Mutating a minibinder against a bacterial isoprenyl transferase

The target was a bacterial isoprenyl transferase: MSKNLAFGLIADGNRRWAKAEGLPVAQGHKTGFAVVKDVVLPTLYDHSDWSTLVVYGFSTENWKRSPKEVADLMKLYLQMAEEWPADIRAKDIKFIHAGRKDRLPAKLLKKLSDLQEETKSNKKFTLVLCLDYGSQDEISRAVEQGGSAFEKHLEVPPLDLILRTGGEQRLSNFCLWQAAYAELNFHDKKLPALTHSDMETILSEFTQRQRRKGK

The starting binder was: HSDAKEVQRKLLRKYVDRGRRRARRMDSPESIERFLKFLLELQKEAFDELGAAADDDDDDDDDDGLDINEFWKTLSAAFKEIAKDLIDRIRASS

Structure prediction before any mutation:
């Protein structure tokens, strides 16, 4: 039977990849979105042991970027919210927006909320998009809702493997509570350069490491 | 090799002890949020300090004594246990 594993992605390297390619930063982000859609998500979706992908899309600290870059990112997320739902619905994917619901553009929030509601009963796979997200903010909101029962109010599930692309060895306030037992994979490739073969290798190495630990 | 494992063990002890000491000073439901956020900050500090130690041990790649995954899992499990114990104590006193 499937193991219902949860994969976390800290999608880093879009800006540096664009600069190295001589492209606008917005193009780096757009290419990174495409890699998540066409490489990361399909590889996990097609693998029976993996049932969840959690993507770190926009942190509570990312508002400090230039207003132009923030606007470009919000435009890309709105485009994603217009274009991705057809596949999400057709593939029986449950969608969850994790993060603050009070600062993103209202049109984007509405589309994310509608997609989450439309897909809440879907069971084949879960896609969690962390937008305006940070672990400390999530904990604060969860404790405000449930006090000592805060864990019931976390939006992100426990994670089994976290991949960070882009070469940095940090977790950057991503799902710190849920990552307590996760294996950490810090990968040198920048997100836009990540391939299906890279993903298969990452998953195979994770499986081999779990067998050595008796799992 | 043995020096790398000793560094890792000292760092684990340092940060777990800091978590335990702070938990002893917490005594009310209002402390839960502050304590959880404190633990998250300690996780970040510990991870960054382990990374700095790995860089200083040079040369070779004999960082085979440093196991980032074992460190993270051990620290995080200890912090979850500390938080669980604090929450249970606060519940019992209310």
């Amino acid at each position: 039977m499937s193991k219902n594993l949860a994969f976390g992605l800290i999608a880093d390297g879009n800006r540096r990849w664009a600069k190295a390619e001589g492209l606008p930063v917005a193009q780096g982000h757009k290419t990174g979105f495409a890699v998540v859609k066409d490489v990361v998500l399909p590889t996990l979706y097609d693998h029976s042991d993996w049932s969840t992908l959690v993507v770190y899309g926009f942190s509570t600290e990312n508002w400090k970027r230039s207003p132009k870059e923030v606007a470009d990112l919000m435009k890309l997320y709105l485009q994603m919210a217009e274009e991705w739902p057809a596949d999400i619905r057709a593939k029986d994917i449950k969608f969850i927006h994790a993060g603050r619901k009070d600062r993103l553009p209202a049109k984007l929030l509405k589309k994310l909320s509608d997609l989450q509601e439309e897909t809440k009963s879907n069971k084949k796979f879960t896609l969690v998009l962390c937008l305006d997200y940070g672990s400390q903010d999530e904990i604060s909101r969860a404790v405000e809702q449930g006090g000592s029962a805060f864990e019931k109010h976390l939006e992100v599930p426990p994670l089994d493997l976290i991949l960070r692309t882009g070469g940095e060895q940090r977790l950057s306030n991503f799902c710190l509570w849920q990552a307590a037992y996760a294996e950490l994979n810090f990968h040198d490739k920048k997100l836009p350069a990540l391939t299906h073969s890279d993903m298969e290798t990452i998953l195979s190495e994770f499986t081999q490491r779990q067998r050595r630990k008796g799992k | 090799h043995s020096d790398a494992k000793e560094v890792q063990r000292k760092l684990l002890r340092k940060y777990v002890d800091r978590g335990r000491r702070r938990a002893r000073r917490m005594d009310s439901p209002e402390s839960i949020e502050r304590f959880l956020k404190f633990l998250l900050e300690l996780q970040k500090e510990a991870f960054d300090e382990l990374g700095a130690a790995a860089d200083d041990d040079d040369d070779d790649d004999d960082d085979d004594g440093l196991d980032i995954n074992e460190f993270w899992k051990t620290l995080s499990a200890a912090f979850k246990e500390i938080a669980k114990d604090l929450i249970d104590r606060i519940r019992a006193s209310s």

Every structure and every effect on binding described here was computed by a predictive model, not measured.

The first step, with the starting binder as the reference, was L36M/K80T. Leu36, in the binder's second helix, lay against the target's hydrophobic Ile139, Phe150 and Trp177. Lys80, in the third helix, touched target Trp177 and Ala180 and hydrogen-bonded to the Trp177 backbone. The modelled interface deteriorated. Methionine kept leucine's partners, but threonine lost the bond and Ala180, so the shorter reach at 80 was the likelier cause.

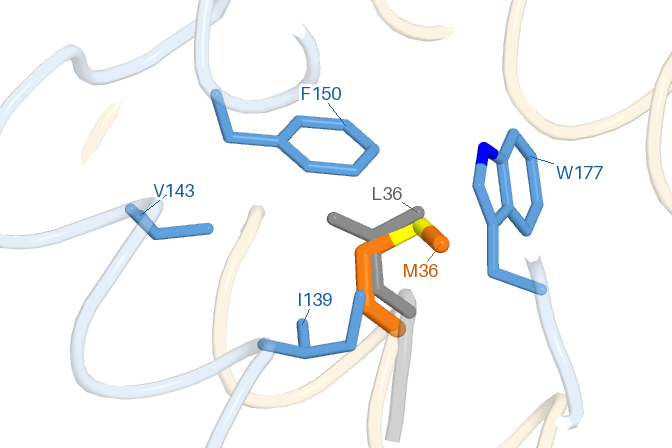
L36M beside target Ile139, Phe150 and Trp177, with the old side chain gray, the new one orange and target residues blue. The close-ups each come from a single predicted structure, whose polar contacts are dashed; the text follows the consensus of the predictions, so the two can differ.

Next, K80V/I87A changed that lysine together with Ile87, which rested on the target's Ser148 and Phe150. This pair was predicted to weaken binding. Valine lost the same contacts as threonine, and alanine no longer reached Phe150. Shrinking either side chain could have been responsible.

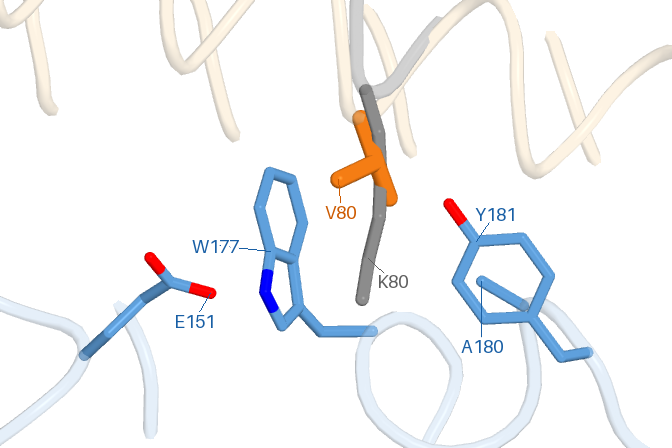
K80V near target Trp177 and Ala180.

E33I/K80F put an aromatic ring at 80 and replaced Glu33, a second-helix residue that hydrogen-bonded to target Ser140 and touched Val143. Predicted affinity fell sharply. Phenylalanine still covered Trp177 and Ala180, but neither new side chain could form a hydrogen bond, and Ile33 lost Val143. Greasy bulk was apparently no substitute for these polar contacts.

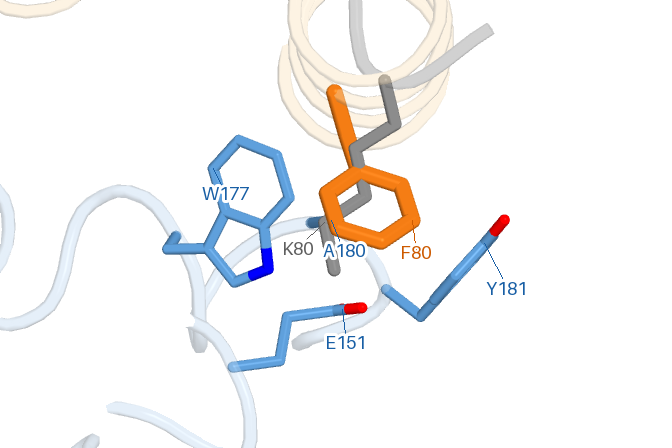
K80F near target Trp177 and Ala180.

In I32F/K73L, the outgoing second-helix Ile32 touched target Ser148, while third-helix Lys73 lay on Tyr181, close to the like charge of target Lys213. The variant was far inferior by the score. Yet Phe32 added Val143 and Phe150, and Leu73 added Ala182 and removed the charge. Elsewhere, binder Leu40 lost target Ser135 and binder Lys44 lost Leu176, so the new side chains may have disturbed the seating of the second helix.

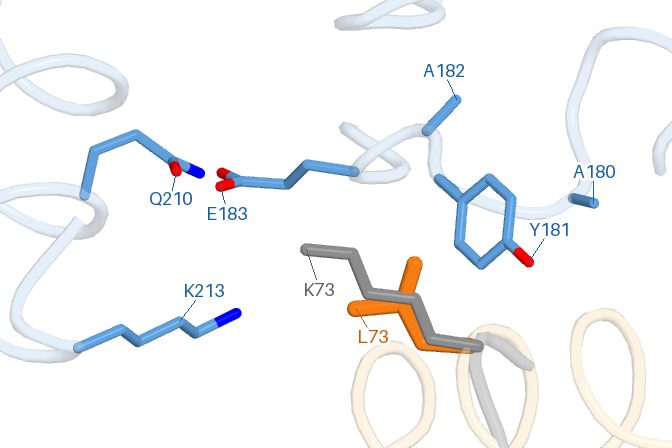
K73L among target Tyr181, Ala182 and Lys213.

K37L/I87L revisited Ile87 and altered second-helix Lys37, which touched the target's Gln136 and hydrogen-bonded to Ser140. Predicted affinity hardly moved, and the reference stayed. Leu37 traded the bond for a hydrophobic contact with Ile139, plausibly an even exchange, while Leu87 kept both of isoleucine's partners.

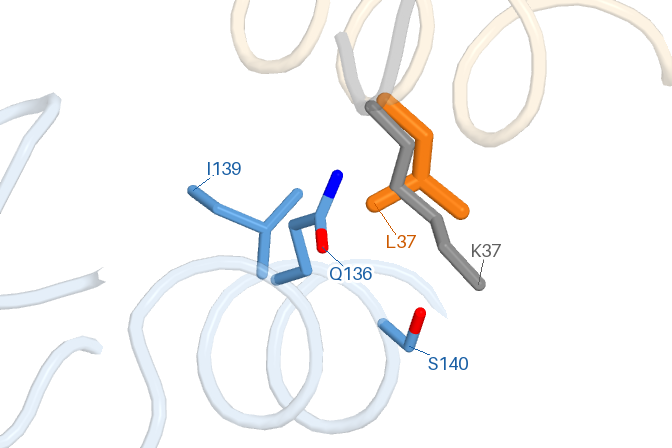
K37L beside target Gln136, Ile139 and Ser140.

I32R/K37E placed a charge where Ile32 had met target Ser148 and reversed that of Lys37, the neighbor of Gln136 and Ser140. By the model, this binder was much less likely to bind. Arg32 touched Gly147 instead, and Glu37 kept the Ser140 bond but lost Gln136. Binder Glu33 now sat near the like charge of target Glu144, and Leu36 lost Trp177, suggesting an unfavorable shift of the helix.

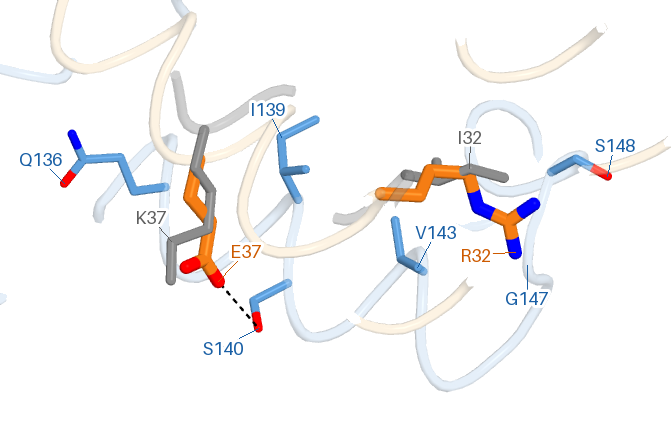
K37E and I32R with target Gln136, Ser140, Gly147 and Ser148.

N69W/A77L enlarged two third-helix residues. Asn69 touched target Glu183 and Leu184 and hydrogen-bonded to the Leu184 backbone, and Ala77 faced Tyr181. The modelled interface deteriorated badly. Trp69 reached Arg209 and Lys213 and bonded to the Ala182 backbone instead, while Leu77 stayed on Tyr181 and binder Lys73 lost it. Crowding, or the loss of asparagine's bond to the target strand, could explain this.

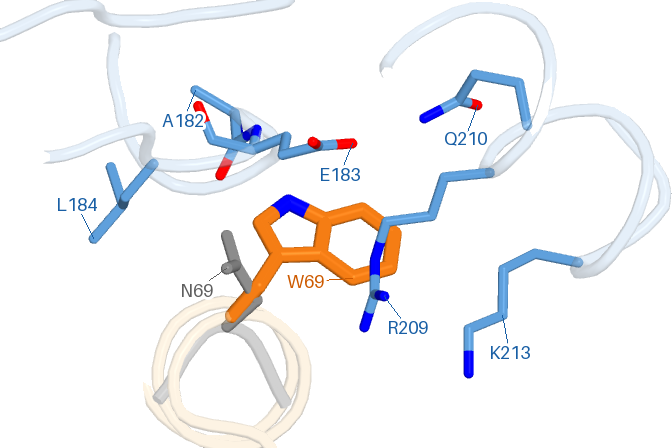
N69W with target Ala182, Glu183, Leu184, Arg209 and Lys213.

L36N/R91A changed the leucine facing target Ile139, Phe150 and Trp177, along with third-helix Arg91, which hydrogen-bonded to the side chain and backbone of Ser148. Predicted affinity dropped steeply. The model could not place this binder with confidence, so its contacts were unknown. A polar asparagine would probably suit that hydrophobic patch poorly, and alanine could not make arginine's bonds.

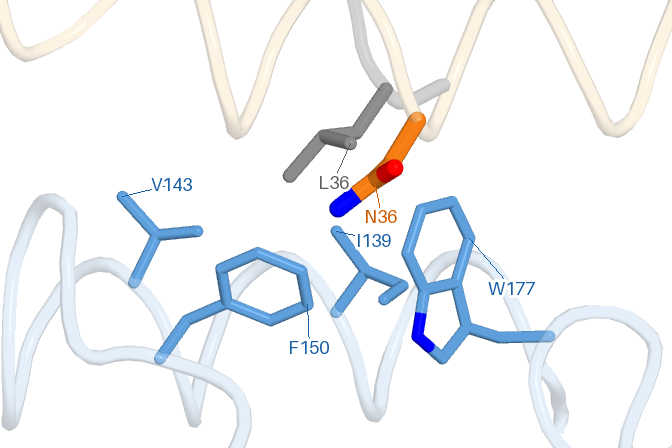
L36N, laid onto the earlier design's pose, beside target Ile139, Phe150 and Trp177.

K37L/K73Q replaced two lysines, one by target Gln136 and Ser140, the other by Tyr181 and Lys213. The modelled interface improved, and this became the reference. Leu37 again reached Ile139. Gln73 stayed on Tyr181, shed the repulsive charge and hydrogen-bonded to the backbone of Tyr181 and Ala182, which leucine there could not do. Since K37L had appeared in a neutral pair, glutamine was the likelier contributor, though it was never tested alone.

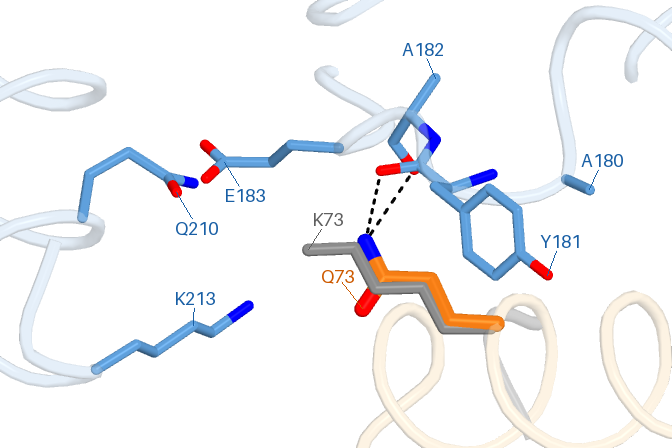
K73Q with target Tyr181, Ala182 and Lys213.

On that background, L36V/F47W shortened the leucine in the hydrophobic patch and enlarged second-helix Phe47, which touched target Arg170, Leu184 and Phe186. The result was inferior by the score. Val36 kept the same partners, and Trp47 exchanged Arg170 for Gln169, bonding to its backbone. Binder Leu40 lost Ile139 and Lys44 lost Leu176, so perhaps the larger ring or the shorter valine unsettled the helix between them.

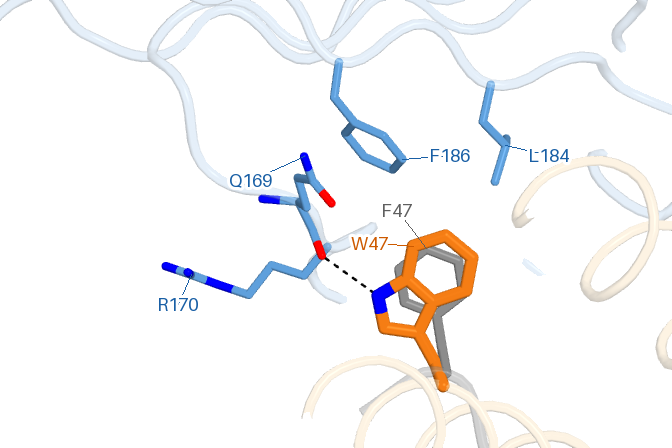
F47W among target Gln169, Arg170, Leu184 and Phe186.

E41P/K80V removed second-helix Glu41, hydrogen-bonded to target Gln136, and the lysine bonded to Trp177. The model judged binding less likely. Pro41 only grazed Gln136, and Val80 again lacked the backbone bond and Ala180. Proline also tends to distort helices, which might explain why binder Leu37 and Lys44 lost contacts nearby.

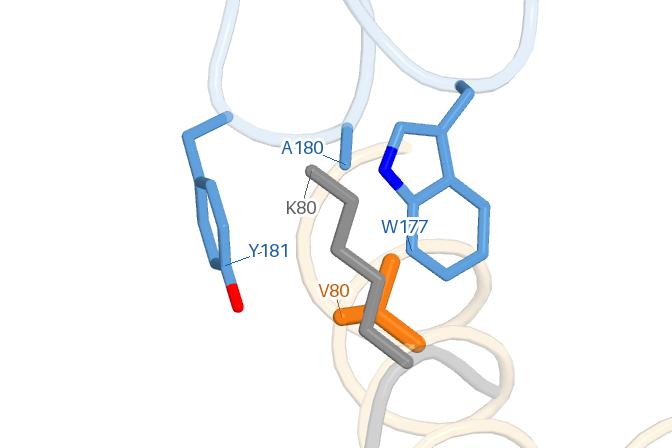
K80V, made alongside E41P, near target Trp177 and Ala180.

K80V/R91A replaced the third-helix residues that bonded to target Trp177 and Ser148. Binding was predicted to weaken. Val80 touched only Trp177 and Ala91 made no lasting contact, so the missing hydrogen bonds were the probable cause. The fall was milder than with L36N/R91A, hinting that Asn36 had done much of that earlier damage.

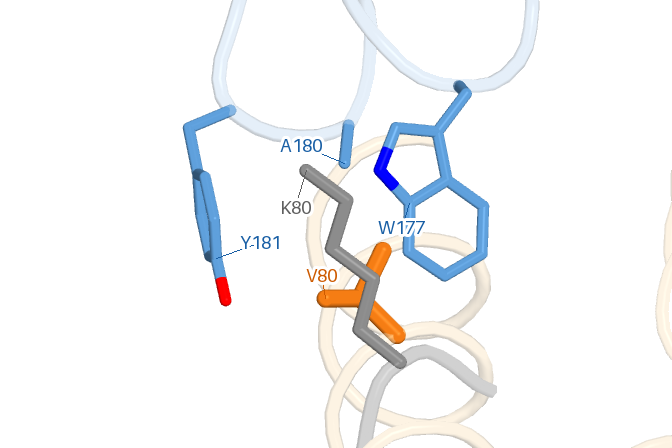
K80V, made alongside R91A, near target Trp177 and Ala180.

E41Q/A77V made modest changes to the glutamate bonded to target Gln136 and the alanine facing Tyr181. The variant was about level by the score and was not kept. Gln41 scarcely met Gln136, and Val77 remained on Tyr181. The Glu41 bond therefore seemed dispensable, and there appeared to be room for valine at 77.

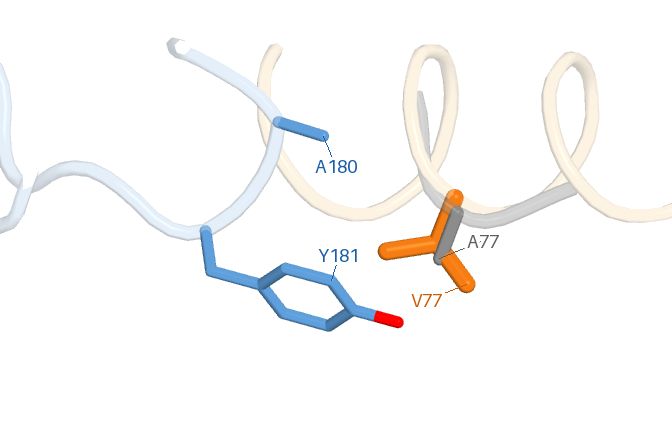
A77V beside target Ala180 and Tyr181.

F47L/G51V changed the phenylalanine against target Arg170, Leu184 and Phe186, plus Gly51, a helical turn further on, which had no stable target contact. Predicted affinity rose, making this the reference. Leu47 gave up the ring's partners for Leu171, Val51 reached Gln169, and binder Gln43 gained a hydrogen bond to the Leu176 backbone. A smaller residue at 47 may have let the helix settle against this target loop, and replacing flexible glycine may have steadied it, but the two effects could not be separated.

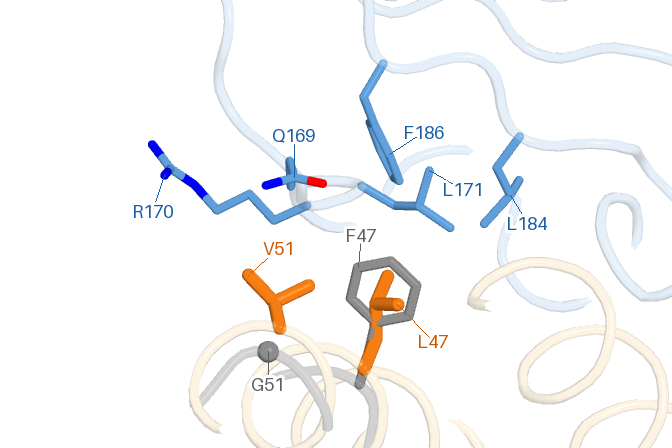
F47L and G51V with target Gln169, Arg170, Leu171, Leu184 and Phe186.

M26E/A77G altered Met26, a binder loop residue with no persistent target contact, and the alanine by target Tyr181. The modelled interface was essentially unchanged, and the reference stood. Glu26 also stayed clear of the target. Gly77 only brushed Ala180 and Tyr181, suggesting that alanine's methyl group contributed little.

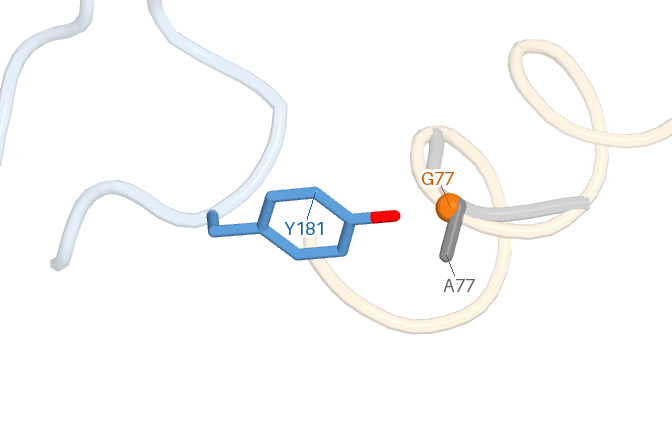
A77G beside target Tyr181.

The best design overall carried K37L/F47L/G51V/K73Q. It was far superior to the start by the score, and its interface was predicted with confidence.

Its sequence was: HSDAKEVQRKLLRKYVDRGRRRARRMDSPESIERFLLFLLELQKEALDELVAAADDDDDDDDDDGLDINEFWQTLSAAFKEIAKDLIDRIRASS

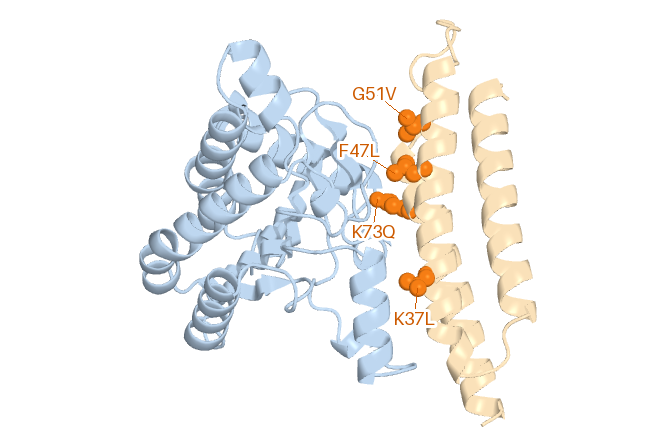
The final complex, with the target pale blue, the binder pale orange and side chains that differ from the start as orange spheres.

Against this target, the predictions favored aliphatic side chains along the binder's second helix. Leu36 met the target's Ile139, Phe150 and Trp177, Leu37 and Leu40 met Gln136 and Ile139, and Leu47 and Val51 met Leu171 and Gln169. Glu33 and Gln43 added hydrogen bonds to target Ser140 and Leu176.

On the third helix, they favored side chains able to hydrogen-bond to the target's backbone: Asn69 to Leu184, Gln73 to Tyr181 and Ala182, Lys80 to Trp177 and Arg91 to Ser148. Trp72, never varied, bonded to Ala179 while covering Leu171 and Leu184. Position 77 tolerated small residues.

Mutations always came in pairs, so individual blame remained an inference. Still, the predictions argued against replacing Lys80, a polar residue at 36, proline at 41, and phenylalanine or arginine at 32. They also disfavored tryptophan at 47 or 69, where reaching new target residues came with a poorer modelled interface.